Substitutions in a nanobody modelled against DnaJ homolog subfamily C member 17

The starting design is a 125-residue nanobody (VHH) that sits against a mostly helical surface of DnaJ homolog subfamily C member 17. All structures and outcomes here come from computational prediction, and none has been measured.

Target sequence: LITTAKEILQMDLYGLLGIGSSATTKEIKKAYRQKALTCHPDKNPDNPKAAELFHQLSQALEVLTDAAAKAAYDKICAAKKQAEERNKKLDDKRKKIKLGE

Starting design: QVQLVESGGGLVQTGGSLRLSCAASGRTVDINVVGWFRQAPGKEREFVSSIDRFGDSIFYANSVKGRFTISRDNAKNTVYLQMNSLKAEDTAVYYCAASYYFLDNPGSPENYKYWGQGTQVTVSS

A model of the two together, with the target as the first chain:
């Protein structure tokens, strides 16, 4: 159960930590400590999902506390939001065409 | 899995200095605490120093306070132990150890899952 570096960049890292995208480094570290305690593999030995979540939290921390990595990640997120907004406009056009038949 | 490799040991005269390195490889992103321990011939392994991943919680054994400094370089996945004002009683094999979780008791070797092979430090008078 290993999430690759490419796969982690496709996830909502702020959501994993339960924080907003404007969170400071101090807030990111605090969220990591709290979340990591609840899913630590040594405290959850029979739960492979906890082990994977712990690893994902650690990867999220590494990305979000490195200025260059965070900037690249935030750029990916912004591009995804723009693509999603474009797709929503296309879906709205499809619904409008279908109703006007 | 994590691999730890110590380096920087050697022979030094009393009052001298050495810097030990603990280089980590593998799934290093999961490491939250690195500790240094040492073992002299005929003695039990003893705690020297520890540092958490953020550099926020740093601990020293009383016998090394003011003489040793622990630090980390996150870009290189390496933890350093700067040893100044070395004494004959500092002669030992020095081990680095890593834990996946933050520790209330970083001085207990049983709390560390991963260990290096050790590096010899010898302080001659």
């Amino acid at each position: 159960l290993i999430t690759t570096a490419k796969e982690i960049l496709q996830m909502d890292l702020y959501g994993l930590l339960g924080i907003g995208s404007s969170a400071t480094t101090k807030e990111i570290k605090k969220a990591y400590r709290q979340k990591a305690l609840t899913c630590h593999p040594d405290k959850n030995p029979d739960n492979p999902k906890a082990a994977e979540l712990f690893h994902q939290l650690s990867q999220a921390l590494e990305v979000l506390t490195d200025a260059a990595a965070k900037a690249a990640y935030d750029k990916i997120c912004a591009a995804k939001k723009q693509a999603e907004e474009r797709n929503k406009k296309l879906d709205d056009k499809r619904k409008k065409i279908k109703l006007g038949e | 899995q994590v691999q730890l490799v110590e380096s920087g040991g050697g022979l030094v005269q009393t009052g001298g200095s050495l810097r030990l390195s603990c280089a980590a490889s593998g799934r290093t992103v999961d490491i939250n605490v690195v500790g240094w321990f040492r073992q002299a011939p005929g003695k039990e392994r003893e705690f020297v120093s520890s540092i958490d991943r953020f550099g926020d919680s740093i601990f020293y054994a009383n016998s090394v306070k003011g003489r040793f400094t622990i630090s980390r370089d996150n870009a290189k996945n390496t933890v350093y132990l700067q040893m100044n004002s070395l004494k004959a009683e500092d002669t030992a094999v020095y081990y680095c150890a890593a834990s996946y979780y933050f520790l209330d008791n970083p001085g207990s070797p049983e709390n560390y899952k991963y260990w290096g092979q050790g590096t010899q430090v010898t302080v001659s008078s």

Residues are numbered sequentially along each chain, not by an antibody scheme. In CDR1, R27, V29 and D30 lie along the target helix bearing F54, H55, S58, Q59 and E62, while N32 hydrogen-bonds to target Y32. In CDR2, D52 and D56 form salt bridges with target R33, R53 pairs with target E62, and the binder's own F54 rests against target K29, R33 and L61. In CDR3, Y100 touches target F54, Y101 meets the loop containing target H40 and D42, and F102 lies on target Y32 and R33.

Each candidate is made from, and compared with, the best design so far, called the parent. Substitutions always refer to the binder, and the first parent is the starting design.

1. Y101->H leaves predicted affinity essentially unchanged. The CDR3 tyrosine lies against target H40 and D42, with a backbone hydrogen bond to H40. Histidine keeps the packing and hydrogen-bonds to both residues, while binder D56 gains a salt bridge to target K29. The added polar contacts bring no net benefit, perhaps because they replace equally good bonds to water. The parent is retained.

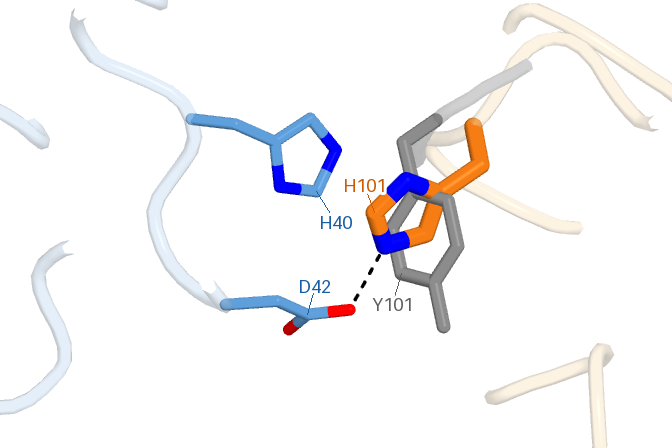
Y101->H beside target H40 and D42, with the old side chain in gray, the new one in orange and target residues in blue. Here and below, any dashes link polar atoms that lie close in one sampled model; the text follows the consensus of the predictions, so the two can differ.

2. With R27->A/F54->P, predicted affinity falls sharply, and the model cannot place the nanobody reliably. Alanine lacks the reach and polar tip with which R27 engages target H55. Proline removes the CDR2 aromatic ring from target K29, R33 and L61 and also constrains the backbone. Either loss could be responsible, and neither substitution is kept.

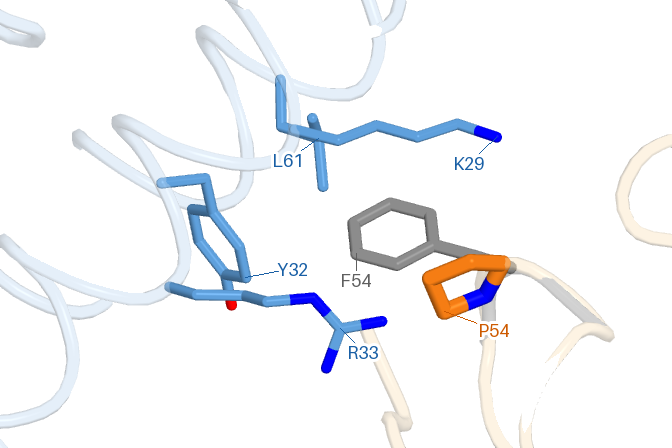
F54->P, laid onto the parent's pose, with target K29, Y32, R33 and L61.

3. Y101->L/F102->N is predicted to strengthen binding. Leucine still packs against target H40, though the backbone hydrogen bond and the contact with D42 disappear. Asparagine touches target R33 but no longer Y32. CDR2 also readjusts: binder F54 exchanges target R33 for T65, D52 loses its salt bridge to R33, and D56 gains one to K29. The contacts offer no clear explanation for the improvement, and this candidate alone cannot separate the two substitutions. Both pass into the new parent.

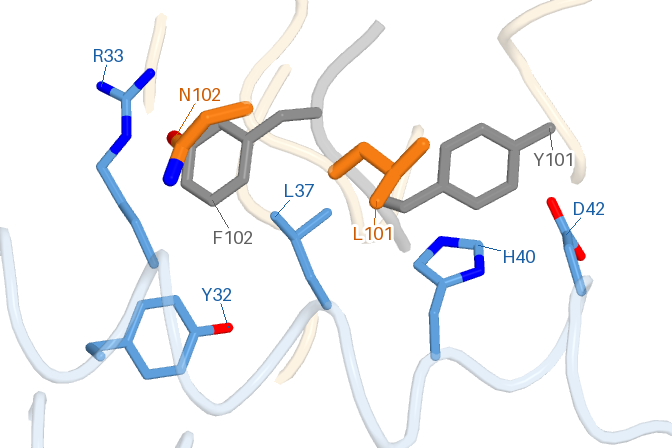
Y101->L/F102->N with target Y32, R33, L37, H40 and D42.

4. Predicted affinity decreases with R27->M. In this parent, the CDR1 arginine lies against target H55 and hydrogen-bonds to the backbone of target L1. Methionine preserves the H55 contact but cannot donate that bond. A long side chain thus seems insufficient without arginine's charged, hydrogen-bonding end, and R27 stays.

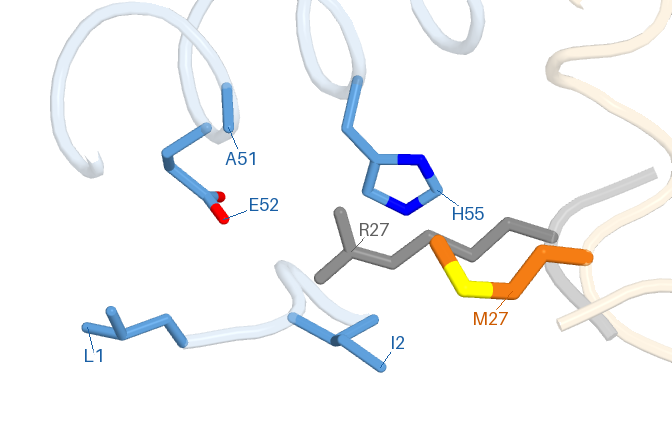
R27->M with target L1, I2, A51, E52 and H55.

5. The D30->R/N32->L candidate is predicted to bind much worse and has no dependable docked arrangement. In the parent, D30 touches target F54 and hydrogen-bonds to H55 and S58, while N32 hydrogen-bonds to target Y32. Arginine reverses the charge and adds bulk at the first site, and leucine removes the polar group at the second. Disruption of these short CDR1 bonds is a plausible cause, though the share of each is unknown. The pair is discarded.

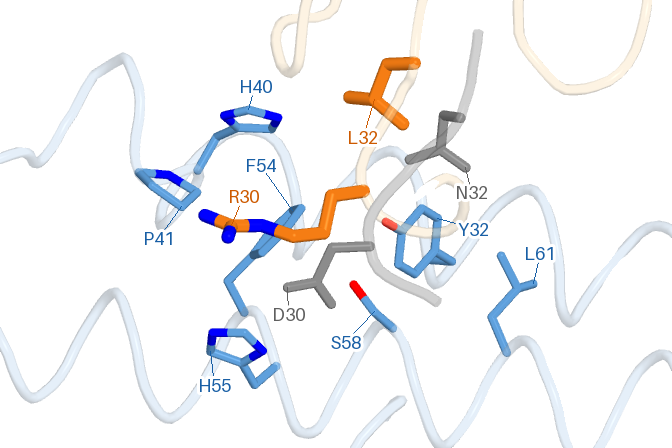
D30->R/N32->L with target Y32, H40, P41, F54, H55, S58 and L61.

6. N102->F makes no appreciable difference to predicted affinity. The restored ring covers target Y32 as well as R33, whereas asparagine reaches only R33, yet the wider contact earns nothing in this setting. Because this candidate differs from the starting design only by Y101->L, it points to the leucine as the source of the gain in candidate 3. The parent keeps N102.

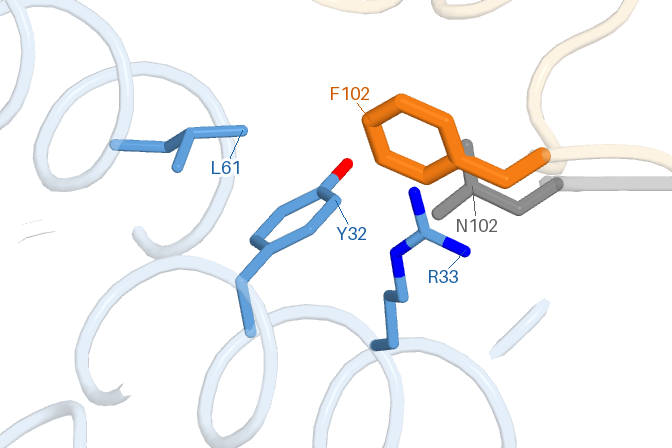
N102->F with target Y32, R33 and L61.

7. D30->L/F54->L is predicted to weaken binding severely, and the position of the nanobody becomes uncertain. Leucine at position 30 is similar in shape to aspartate but cannot make its hydrogen bonds to target H55 and S58. At position 54, it offers a smaller, nonplanar surface in place of the ring lying against target K29, L61 and T65. Hydrophobic character alone may not satisfy these sites, although the two effects cannot be separated. The parent stands.

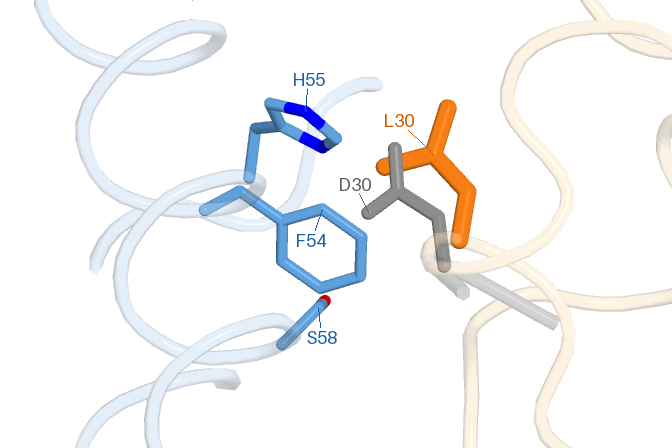
D30->L, overlaid on the parent's pose, with target F54, H55 and S58.

8. Predicted affinity rises with Y100->E. The CDR3 tyrosine packs against target P41 and F54. Glutamate gives up P41 but keeps F54, and it both touches and hydrogen-bonds to target H40. The likely advantage is that its methylene groups preserve some packing while its carboxylate reaches a histidine that can donate a hydrogen bond. E100 is carried forward, joining L101 and N102.

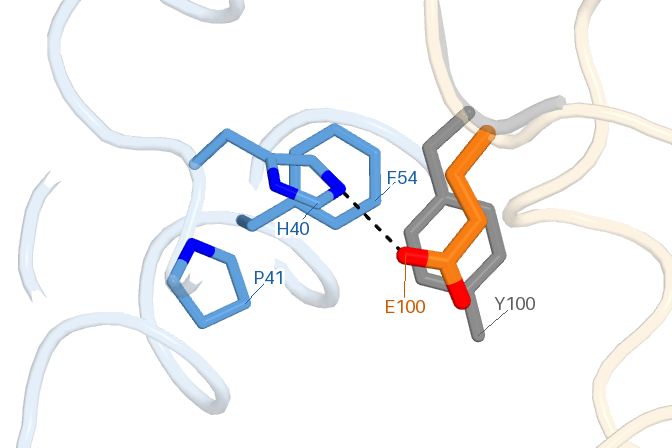
Y100->E with target H40, P41 and F54.

9. V29->P/R53->F is far inferior by the score, and no trustworthy complex emerges. In the parent, V29 fits against target S58, Q59 and E62. R53 forms a salt bridge with target E62, hydrogen-bonds to the backbone of S58 and lies along L61. Phenylalanine could supply packing but neither polar interaction, and proline may distort CDR1. Both substitutions affect the same stretch of target helix, and both are dropped.

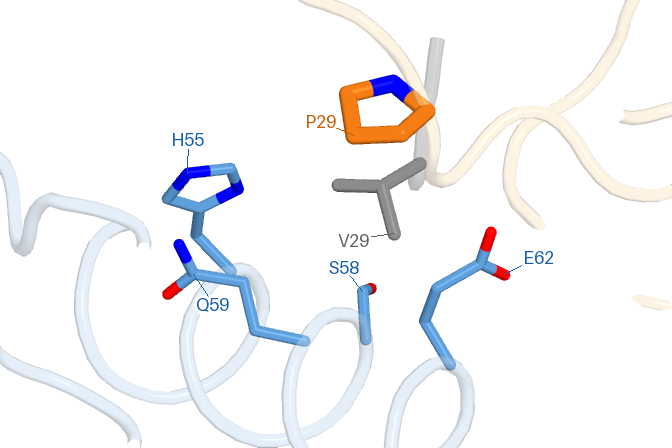
V29->P, superimposed on the parent's pose, with target H55, S58, Q59 and E62.

10. For D56->E/N102->F, predicted affinity increases. D56 pairs only with target K29, whereas the longer glutamate bridges K29 and R33. F102 again covers target Y32 and R33. Around them, binder D52 regains its salt bridge to R33, R53 hydrogen-bonds to Y32, and binder F54 returns from T65 to R33, while D30 and R53 lose their hydrogen bonds to target S58.

Fuller enclosure of R33 by acidic and aromatic groups may account for the gain. N102->F was neutral in candidate 6, which hints at a role for E56, but the parent has since changed and E56 is not tested alone. Both substitutions enter the new parent.

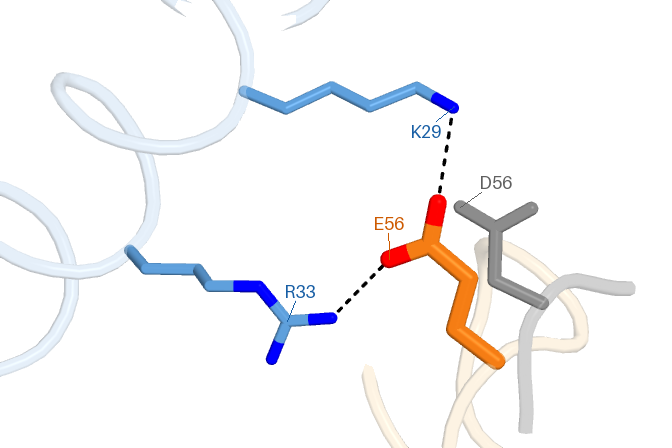
D56->E with target K29 and R33.

11. A large fall in predicted affinity follows V29->Y/F54->Y, and the model settles on no convincing pose. Tyrosine is much bulkier than the valine that sits against target S58, Q59 and E62. At position 54 it adds only a hydroxyl, but that group might be crowded or left without a partner among target K29, R33 and L61. The cause remains unresolved, and the parent is unchanged.

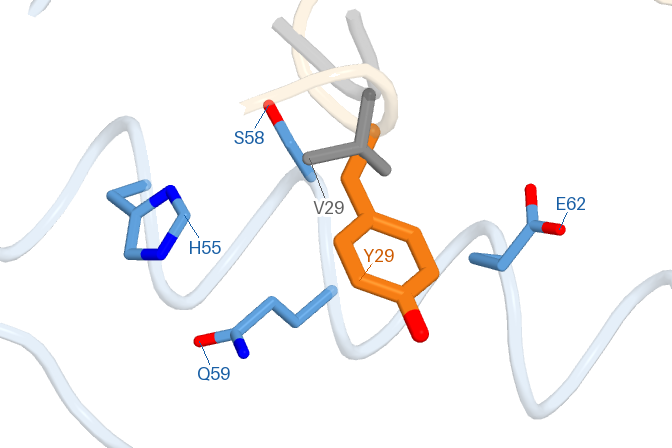
V29->Y with target H55, S58, Q59 and E62.

12. D52->Y/F102->R is predicted to bind far worse, with no reliable placement on the target. Both original residues engage target R33, D52 through a salt bridge and F102 through packing that extends to Y32. The candidate removes a negative charge and introduces a positive one beside this arginine, so repulsion is a reasonable suspect, as is the bulk of the tyrosine. Neither substitution is adopted.

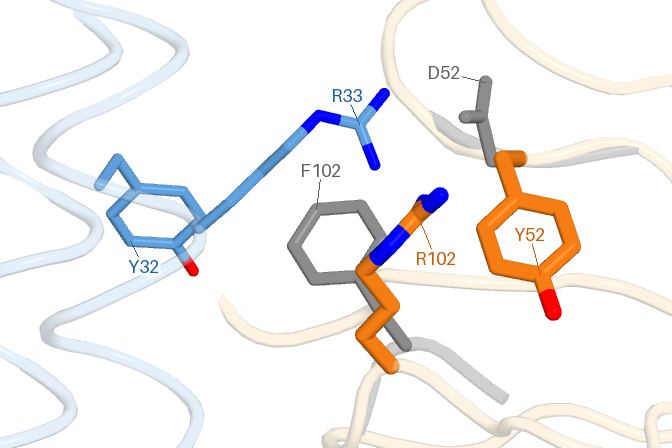
D52->Y/F102->R, laid onto the parent's pose, with target Y32 and R33.

13. With E100->N, predicted affinity decreases steeply. Asparagine still touches target H40 and F54, but the hydrogen bond to H40 is gone, and binder R27 loses contact with target I2. The shorter, neutral side chain apparently supplies neither glutamate's bond nor tyrosine's broad surface. These modest contact changes do not fully explain the size of the drop. E100 remains.

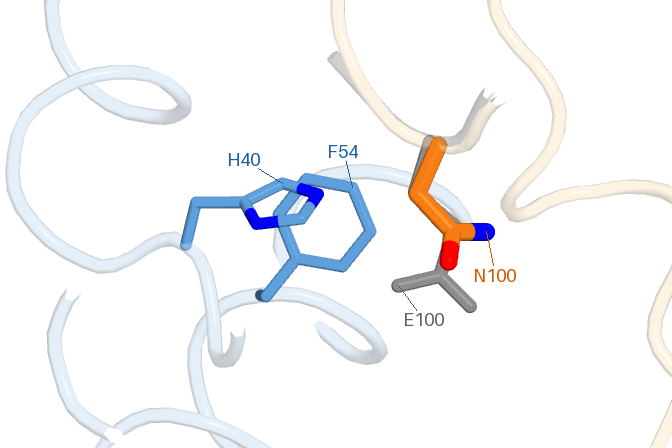
E100->N with target H40 and F54.

14. The pair D30->V/L101->Y is markedly inferior by the score and yields no credible binding mode. Valine cannot reproduce the hydrogen bond from D30 to target H55, and tyrosine enlarges the side chain resting on target H40. Since the starting design docks with Y101, the loss of D30 is the likelier cause, though tyrosine could fit less well next to E100. The parent is kept.

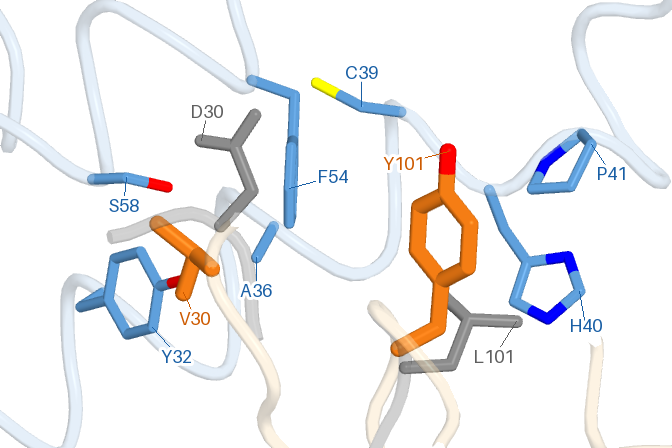
D30->V/L101->Y with target Y32, A36, C39, H40, P41, F54 and S58.

15. Predicted affinity falls greatly for F54->Y/E100->D, and the docking is again uncertain. Aspartate keeps the charge of E100 but is one methylene shorter, which may put target H40 beyond reach. Tyrosine adds a hydroxyl to the ring lying on target K29, R33 and L61, as in candidate 11. Chemically conservative substitutions can evidently be disruptive together, and these are not retained.

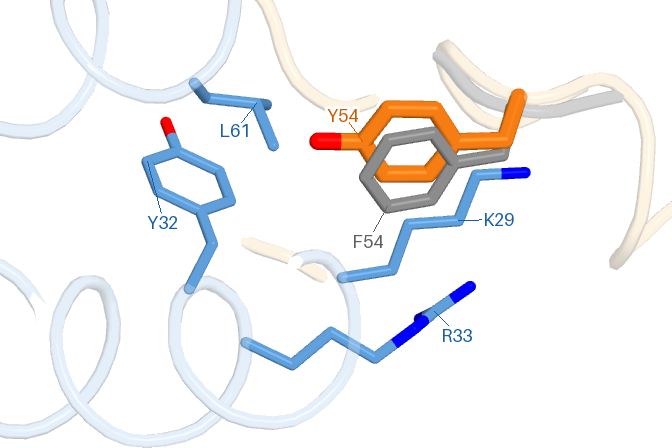
F54->Y, overlaid on the parent's pose, with target K29, Y32, R33 and L61.

16. D30->N/F54->Y is predicted to weaken binding substantially, leaving no well-defined complex. Asparagine retains the size of D30 but removes its charge beside target H55. Every candidate carrying Y54 has lost its pose, which suggests that the site by target K29, R33 and L61 disfavors the hydroxyl. Each also carries another substitution, however, and changes to D30 likewise accompany lost poses. The parent stays.

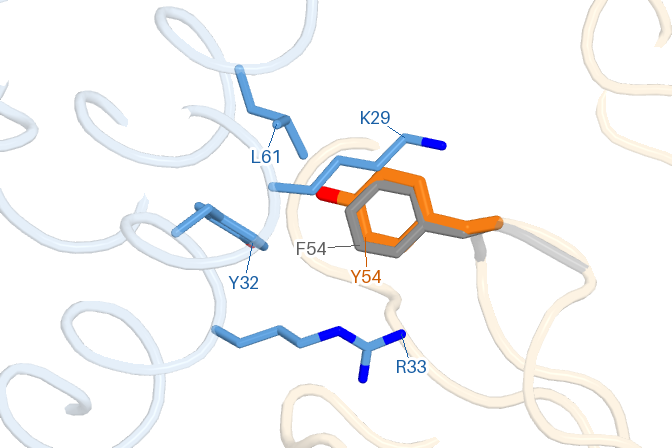
F54->Y, superimposed on the parent's pose, with target K29, Y32, R33 and L61.

17. R27->K/F102->N brings a large decrease in predicted affinity. Lysine still touches target I2 and H55 but lacks the salt bridge to E52 and the hydrogen bond to H55 that R27 makes in this parent. Asparagine only grazes target Y32 and R33. Binder D52 and F54 also lose R33, and R53 loses its bond to Y32. New hydrogen bonds from D30 and R53 to target S58, and contact between binder F54 and target T65, do not compensate. N102 was tolerated earlier, so the lysine may matter more, but the candidate does not isolate it. Neither is kept.

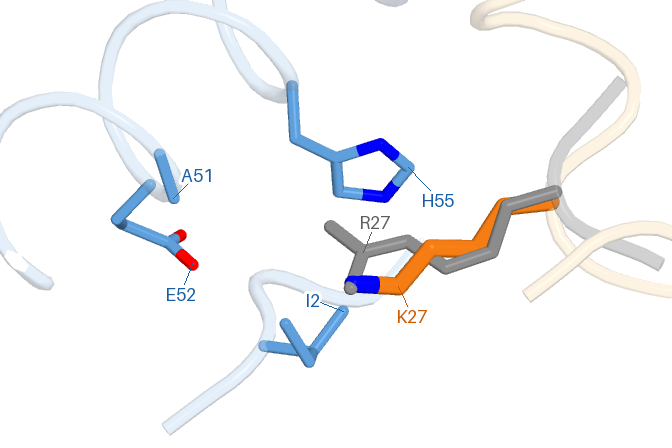
R27->K with target I2, A51, E52 and H55.

18. The R53->M/F102->W candidate is predicted to bind much worse, and its placement cannot be trusted. Methionine might still lie along target L61, but it cannot replace arginine's salt bridge to E62 or its hydrogen bond to Y32. Tryptophan may be too large for the space F102 occupies on target Y32 and R33. Either could unsettle the interface, and the parent is retained.

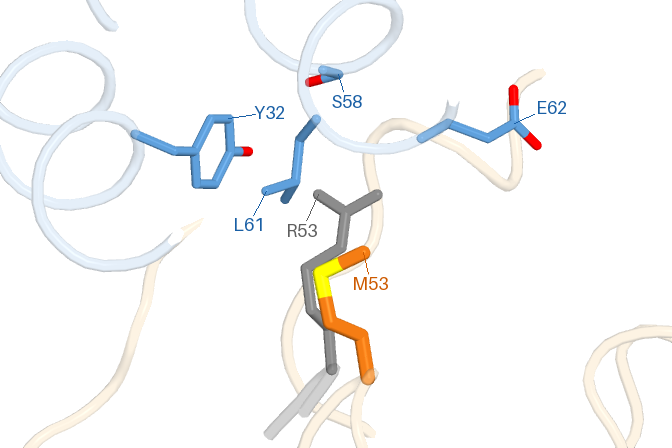
R53->M with target Y32, S58, L61 and E62.

The best design overall is candidate 10, which differs from the start by D56->E/Y100->E/Y101->L, with position 102 back at its original phenylalanine. It is predicted to bind far better than the starting design, and its modelled interface is of moderate confidence.

Final design: QVQLVESGGGLVQTGGSLRLSCAASGRTVDINVVGWFRQAPGKEREFVSSIDRFGESIFYANSVKGRFTISRDNAKNTVYLQMNSLKAEDTAVYYCAASELFLDNPGSPENYKYWGQGTQVTVSS

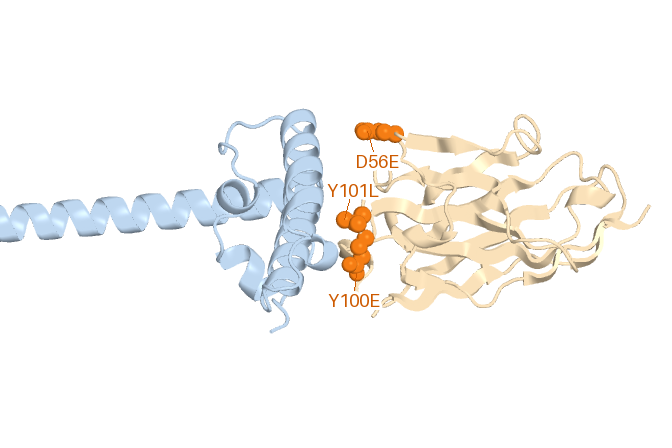
The final complex, with the target in pale blue, the binder in pale orange and the side chains that differ from the start as orange spheres.

The predictions favor a binder that surrounds the target's basic K29 and R33 with acidic and aromatic side chains: aspartate at 52, glutamate at 56, and phenylalanine at 54 and 102, although asparagine serves equally at 102 in an earlier parent. At target H40, they favor glutamate at 100, long enough to form a hydrogen bond while touching target F54, with leucine beside it at 101. Along the helix running from target E52 to E62, they favor arginine at 27 and 53, a compact valine at 29 and aspartate at 30, with asparagine at 32 bonding to target Y32 nearby.

The clearest changes to avoid are methionine at 27 and asparagine at 100, each unfavorable on its own. The predictions also disfavor replacing binder D30, R53 or F54, placing proline or a bulky ring at 29, and adding positive charge near target R33, although that evidence comes entirely from paired substitutions.